Substitutions in a minibinder against a Bacteroidota sigma-70 factor

The target was an RNA polymerase sigma-70 factor from Bacteroidota, possibly a single domain of it.

Target sequence: MKSIMMIDEKELLNRLQNGDQLAFSHVFTTYYSGMCLFAEKYVGTEYAEDITENVFLKLLEAAIPFNDSTHLKAYLYRSVKHSCLDWLKSKTREYTRHSAYIEAYNEPQLSYLTRIMETETIRILYNALESLPDQTAQVMKMTYLDGLSNQKTADELGVSINTVKTHKQRGLGKLRQILPKEHFGILLVFLFS

Starting binder: MTYEEAPAFARELVELYRKGIFKSYAEVIAYAYFYLKDMENEEVYYSVFMNIVGLFDEDDDNQ

Modelled complex:
């Protein structure tokens, strides 16, 4: 499967390390839009392009010996995130408080948790849901898994919106009893992803 | 953090979401998870999350 991929990845990265303009252009066009979308999450559309362009300029200057494209992507992601945090720290005192929360947040850790728990989390969640009373399980499936609003769920079940909320709280209360502390937090990340 | 402080902490995090600092519910939950992962008091740990989720539930009623 992997053998039908692009022309020599190692040659591309070696040429990038040596400042080859064609290698840089290829890397830029491959990753630039995705990195801009990532930066927009932190600094908005207005500043995302400038921050991202500066990261690519630093990439060209750094002459980094990347092992593979995964190493390159991780470098770009981390560099853009770090530059976004620096930009936020340079804003008014009001935004300095908010940038501290962003610094504690780590996108690679969230992605890692999602990846390692994806199959097991789904299995654990469905098993736990089957231990709930039938209507509680149904409400939780309709809202958290199927994405229906509380009002739409209430309408379909013929109950009040407060009844839906009560079932959701009871269901979450049961899940906290079934799951170790660490797993409960990870499942919540998954449910709200 | 004490048990009495957990609801206020949860409200602060959700307020940051409402202000656009956190861009998704998942970001709020992930931040809380890593902030609290070494918390020994499980009641505080669970209280923070239950308060966050309850506040999200209120926001979803506006859809």
């Amino acid at each position: 499967m992997k053998s039908i991929m692009m022309i020599d990845e190692k040659e591309l990265l070696n040429r990038l390390q040596n400042g080859d303009q064609l290698a840089f252009s290829h890397v830029f066009t491959t990753y630039y839009s995705g990195m801009c979308l990532f930066a927009e999450k932190y600094v908005g559309t207005e500043y995302a392009e400038d921050i991202t362009e500066n990261v690519f300029l630093k990439l060209l200057e750094a002459a980094i010996p990347f092992n593979d494209s995964t190493h390159l992507k991780a470098y770009l992601y981390r560099s853009v995130k770090h530059s976004c945090l620096d930009w936020l720290k340079s804003k008014t005192r009001e935004y300095t408080r908010h940038s501290a929360y962003i610094e504690a947040y780590n996108e690679p850790q969230l992605s890692y948790l999602t990846r390692i728990m994806e199959t097991e989390t789904i299995r654990i969640l469905y098993n736990a849901l089957e231990s709930l009373p039938d209507q509680t399980a149904q409400v939780m499936k309709m809202t958290y898994l199927d994405g229906l609003s509380n009002q739409k769920t209430a309408d379909e079940l013929g109950v009040s919106i407060n009844t839906v909320k009560t079932h959701k709280q009871r269901g979450l209360g049961k899940l906290r009893q079934i799951l170790p502390k660490e797993h409960f937090g990870i499942l919540l990340v998954f449910l709200f992803s | 953090m004490t048990y009495e402080e957990a609801p206020a902490f949860a409200r602060e995090l959700v307020e940051l979401y409402r202000k656009g600092i956190f861009k998704s519910y998942a970001e709020v939950i992930a931040y809380a998870y890593f902030y609290l992962k070494d918390m020994e008091n499980e009641e505080v740990y669970y209280s923070v999350f239950m308060n966050i989720v309850g506040l999200f539930d209120e926001d979803d009623d506006n859809q």

All structures and binding outcomes described here are computed predictions, with no affinity measurements behind them.

1. The first variant was F22W/E27H. Binder F22 had no stable contact, and E27 lay near the like-charged target E107. Predicted binding was essentially unchanged, and the starting design remained the incumbent, or best so far. W22 reached target Y105, while H27 met Y105 and L110 and hydrogen-bonded to E107, without evident benefit.

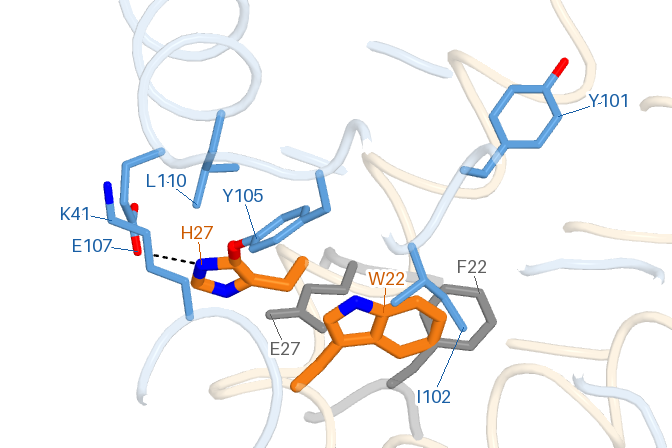
F22W and E27H near target Y105, E107 and L110, with old side chains gray, new ones orange and target residues blue. The close-ups each come from a single predicted structure, whose polar contacts are dashed; a bond that most other predictions lack is treated as absent in the text.

2. E42D/Y46V/M50F altered helix 3, where E42 touched target K181, Y46 lay against R176, K181 and F184, and M50 met L172. Predicted affinity fell. The binder shifted, V46 retained only R176, D42 hardly reached K181, and F50 stayed on L172. The shorter side chains probably left the K181/F184 surface poorly covered.

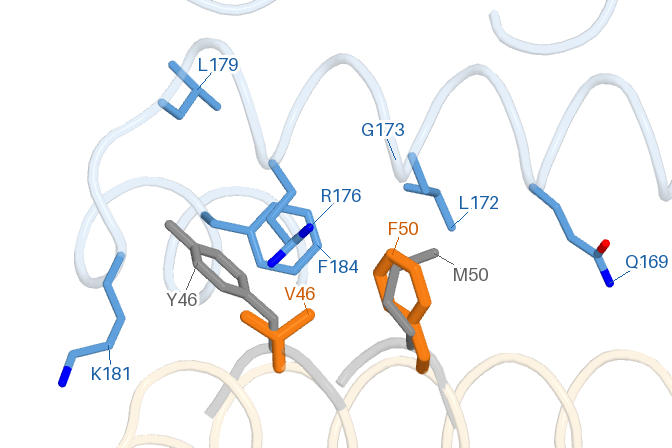
Y46V and M50F beside target L172, R176, K181 and F184.

3. In A26I/F34Y/F49I, A26 had grazed target V189, F192 and S193, F34 had contacted Q109 and L113, and F49 had rested on L188. The variant came out behind in the prediction and could not be placed reliably. Crowding at position 26 was one possible cause.

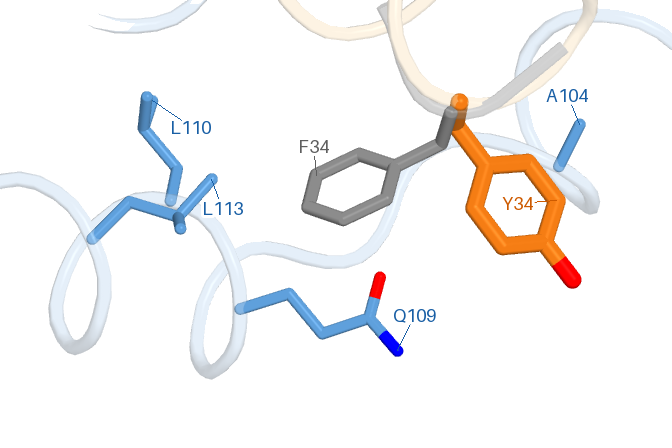
F34Y near target Q109 and L113, with the variant overlaid on the earlier pose.

4. Y33L/F34Q replaced two helix 2 aromatics: Y33, against target E182, G185 and I186, and F34, against Q109 and L113. Predicted binding was stronger, and this became the incumbent. In a shifted pose, L33 contacted Y112, G185 and I186, and Q34 hydrogen-bonded to Y112. Engaging that tyrosine may have outweighed the loss of binder K37's backbone hydrogen bond to target K181.

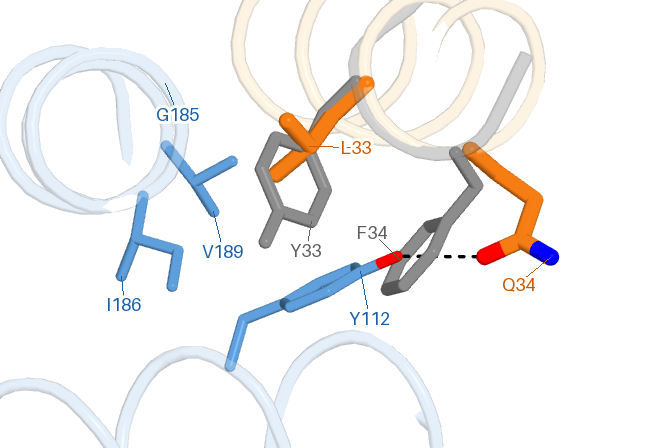
Y33L and F34Q near target Y112, G185 and I186, with the old binder overlaid on the new pose.

5. Next came L33A/Y45R/F56H/D60E. L33 touched target Y112, G185 and I186, Y45 lay on K181 and hydrogen-bonded to its backbone, F56 met F192, and D60 brushed N150. Predicted affinity held level, leaving the incumbent in place. A33 kept only Y112, H56 stayed on F192, and R45 put positive charge beside K181. A hydrogen bond from E60 to the N150 backbone and a salt bridge from binder E42 to K181 may have compensated.

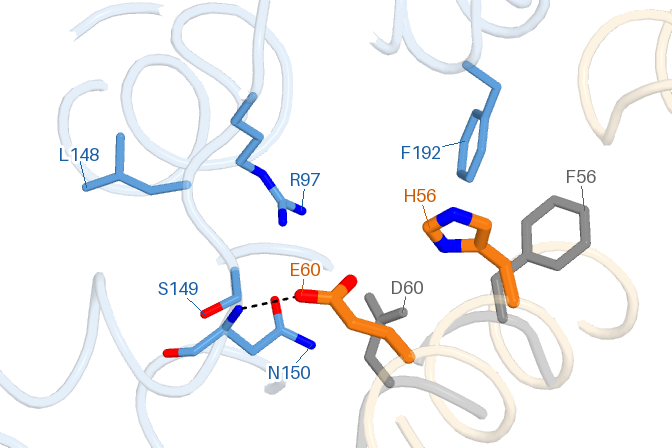
D60E and F56H near target S149, N150 and F192.

6. Y46F/D60N removed the hydroxyl from Y46, which covered target R176, K181 and F184, and the charge from D60, just within reach of N150. The pair was computed to be unfavorable. F46 kept the same partners and N60 grazed S149, so the contacts offered little explanation.

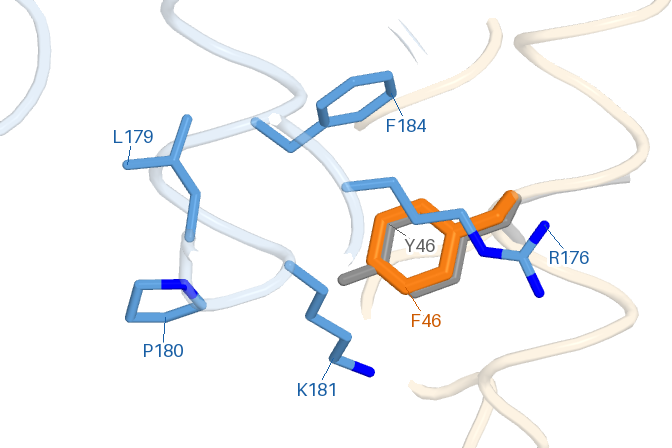
Y46F among target R176, K181 and F184.

7. E27I/L33A/D57L affected E27, which brushed target Q109; L33, on Y112, G185 and I186; and D57, which hydrogen-bonded to N150 and formed a salt bridge with K168. Predicted binding was far weaker, with no dependable pose. Since variant 5 had tolerated L33A, a plausible cause was D57L, as leucine can make neither polar interaction.

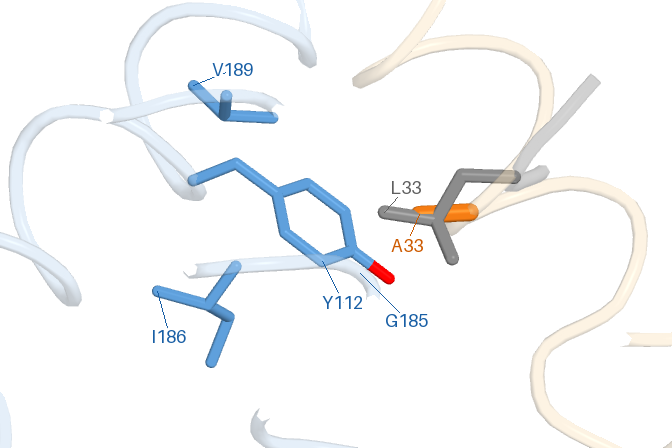
L33A near target Y112, G185 and I186.

8. In I29L/E42D/Y46E/D61F, I29 had nestled against target L188, V189 and F192, E42 against K181, and Y46 against R176, K181 and F184, while D61 had paired with K165. Predicted affinity fell sharply, and the binding mode became uncertain. Losing both an aromatic contact and a salt bridge may have been too costly.

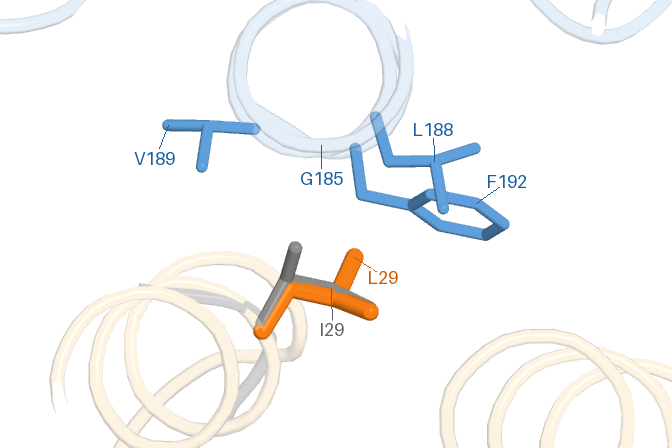
I29L near target L188, V189 and F192, with the variant overlaid on the earlier pose.

9. L16K/Y25R/Y31M changed Y25, which touched target F192, and two residues that by now lacked steady contacts. This variant came out ahead in the prediction and became the incumbent. R25 stayed on F192, M31 reached P108, and K16 remained unengaged, while binder D57 lost its hydrogen bond to target N150. Arginine can stack favorably on an aromatic ring, but no substitution could be credited alone.

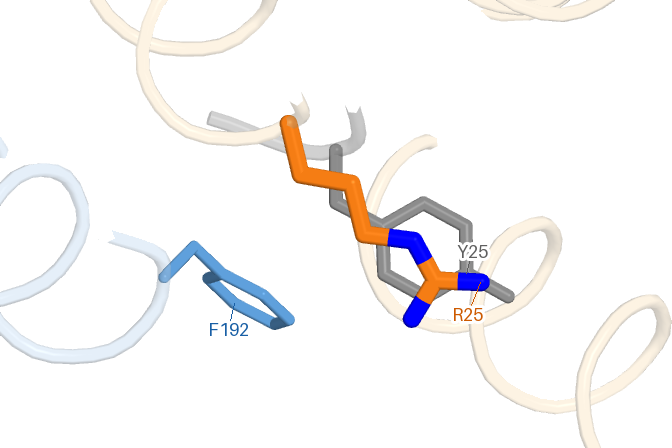
Y25R beside target F192.

10. E27R/I29V/A30Y/F49Y involved E27, near target E107 and Q109; I29, on L188, V189 and F192; A30, on P108, Q109 and Y112; and F49, on L188. Predicted binding scarcely moved, and the incumbent stood. V29 preserved its contacts and Y49 added F184 and G185, but Y30 kept only Y112 and R27 found no partner. Gains and losses may have canceled.

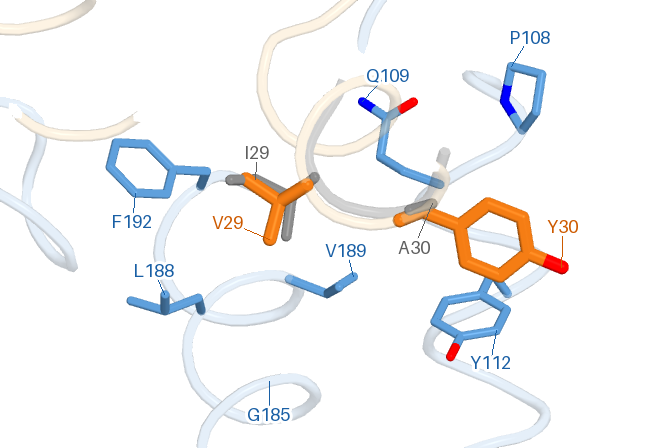
I29V and A30Y near target Y112, L188, V189 and F192.

11. L33F/D57E enlarged L33, which touched target Y112 and G185, and lengthened D57, which paired with K168. The combination was computed to be neutral and was not retained. F33 added E182 and I186, and E57 restored the N150 hydrogen bond while keeping the salt bridge. Why these additions brought no gain was unclear.

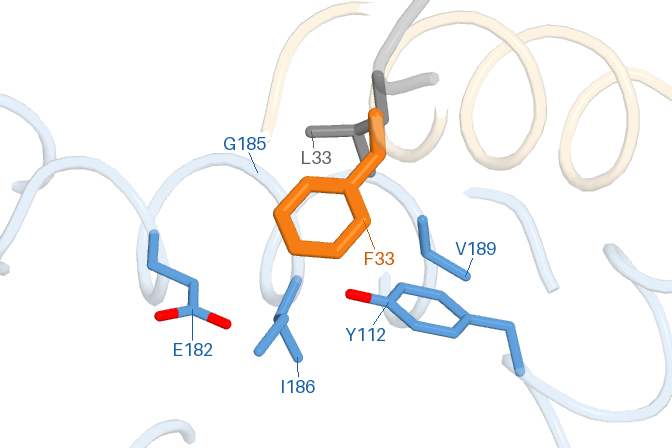
L33F among target Y112, E182, G185 and I186.

12. In R25P/Y46F, R25 had contacted target F192, and Y46 had contacted R176 and F184. Predicted affinity was about the same, so the incumbent stayed. P25 still met F192, and F46 covered R176, K181 and F184. Neither the arginine nor the hydroxyl seemed essential, which cast suspicion on D60N in variant 6, although the backgrounds differed.

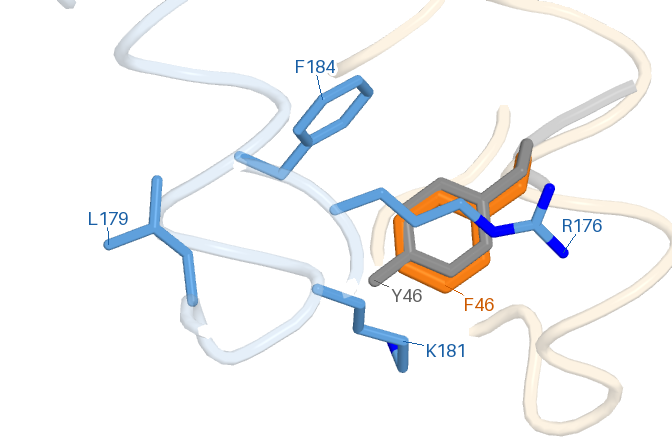
Y46F beside target R176, K181 and F184.

13. E27H/L33F/Y46D/F56Y replaced E27, near target E107 and Q109; L33, on Y112 and G185; Y46, on R176 and F184; and F56, on F192. Predicted binding was weaker. H27 made only glancing contacts, F33 added E182, and Y56 kept F192. D46 formed a salt bridge with R176 but lost F184. As E27H and L33F had been tolerated earlier, the missing ring at 46 was the likeliest cause, though F56Y was not excluded.

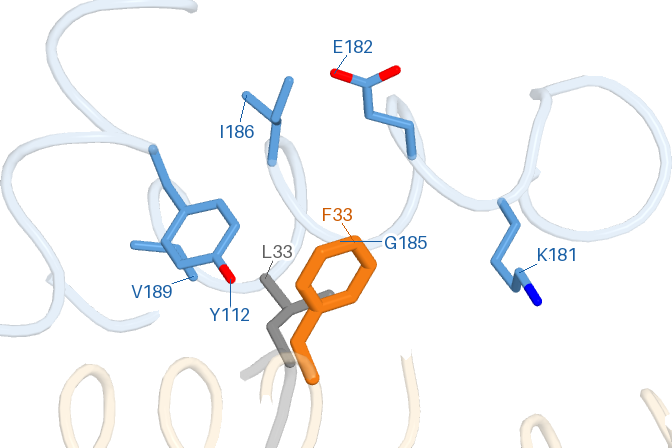
L33F near target Y112, E182 and G185.

14. E5H/L33F/F49L/D57E changed the unengaged E5 along with L33, on target Y112 and G185, F49, on L188, and D57, paired with K168. Predicted affinity rose, making this the incumbent. F33 added E182, L49 kept L188, and E57 bonded to both N150 and K168. Binder K37 regained its backbone hydrogen bond to target K181, and binder Y45 gained a bond to the target G185 backbone. Comparison with variant 11 implicated E5H or F49L. Since H5 had no steady contact, the smaller L49 perhaps let the helices seat better.

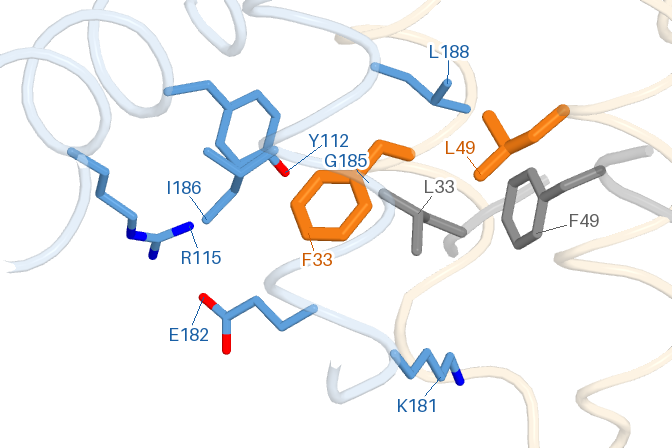
L33F and F49L near target Y112, E182, G185 and L188.

15. In A30K/F33I/L36Q/F56K, A30 had grazed target Q109 and V189, F33 had covered Y112, E182 and G185, L36 had brushed K181, and F56 had rested on F192. The variant came out far behind in the prediction, without a trustworthy pose. Placing lysines beside hydrophobic V189 and F192 while removing aromatic rings may have disrupted packing.

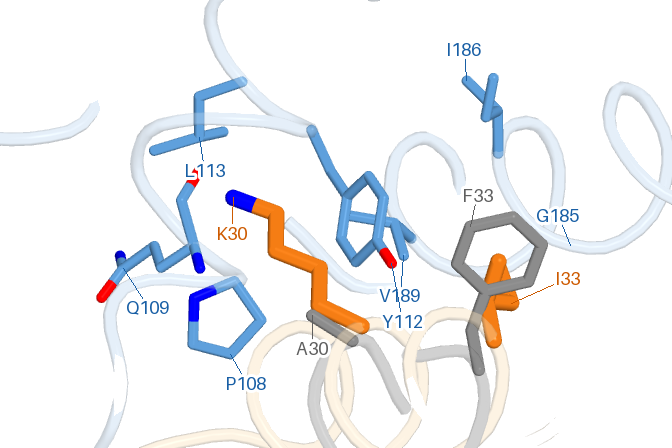
F33I and A30K near target Q109, Y112, G185 and V189, with the variant overlaid on the earlier pose.

16. I29T/L36F/Y45I/L49F replaced I29, on target L188, V189 and F192; L36, at the edge of K181; Y45, hydrogen-bonded to the K181 and G185 backbones; and L49, on L188. The set was computed to be strongly unfavorable. The binder shifted, T29 lost F192, and F36 and I45 only skimmed K181, although F49 added F184. A polar residue on the hydrophobic patch and the lost tyrosine hydrogen bonds probably both contributed.

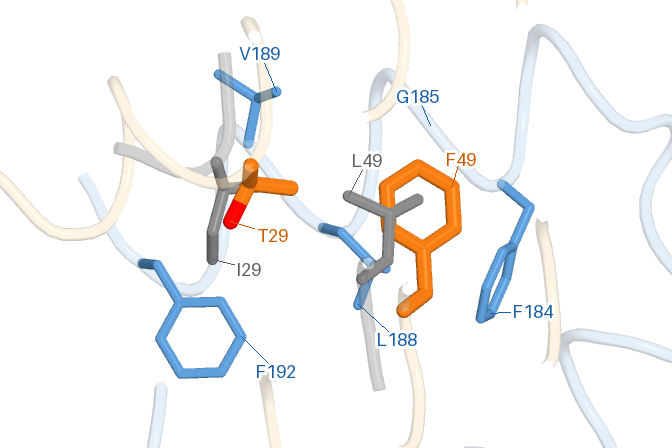
I29T and L49F near target F184, L188, V189 and F192.

Variant 14 was the best overall, with a confidently modelled interface and far stronger predicted binding than the start. It carried E5H/L16K/Y25R/Y31M/Y33F/F34Q/F49L/D57E.

Final binder: MTYEHAPAFARELVEKYRKGIFKSRAEVIAMAFQYLKDMENEEVYYSVLMNIVGLFEEDDDNQ

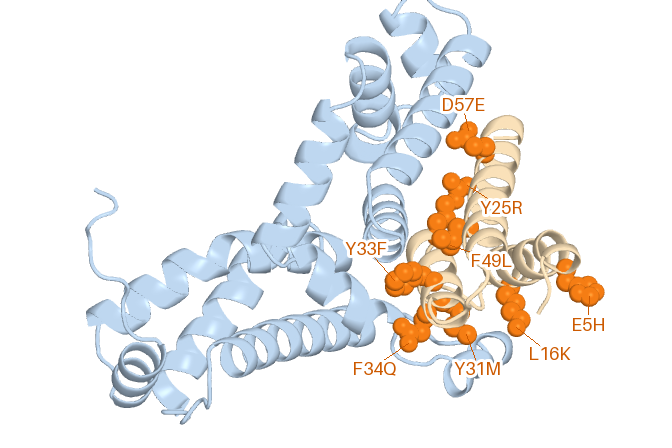
The final complex, with the target pale blue, the binder pale orange and side chains that differ from the start as orange spheres.

The predictions favored a binder whose helices 2 and 3 covered target F184, L188, V189 and F192, with isoleucine or valine at binder position 29, leucine at 49, hydrophobic M50 and V53, and a ring at 56. They also favored an aromatic at 46 over target R176 and F184, tyrosine at 45 for backbone hydrogen bonds, and binder F33 and Q34 against target Y112. Acidic residues at binder 57 and 61 complemented target K168 and K165, as binder E43 did target R176. Positions 25 and 33 accepted varied side chains. Changes to avoid, all inferred from combined substitutions, were a small or acidic residue at 46, hydrophobic replacements at 45, 57 or 61, threonine at 29, and lysine at 30 or 56.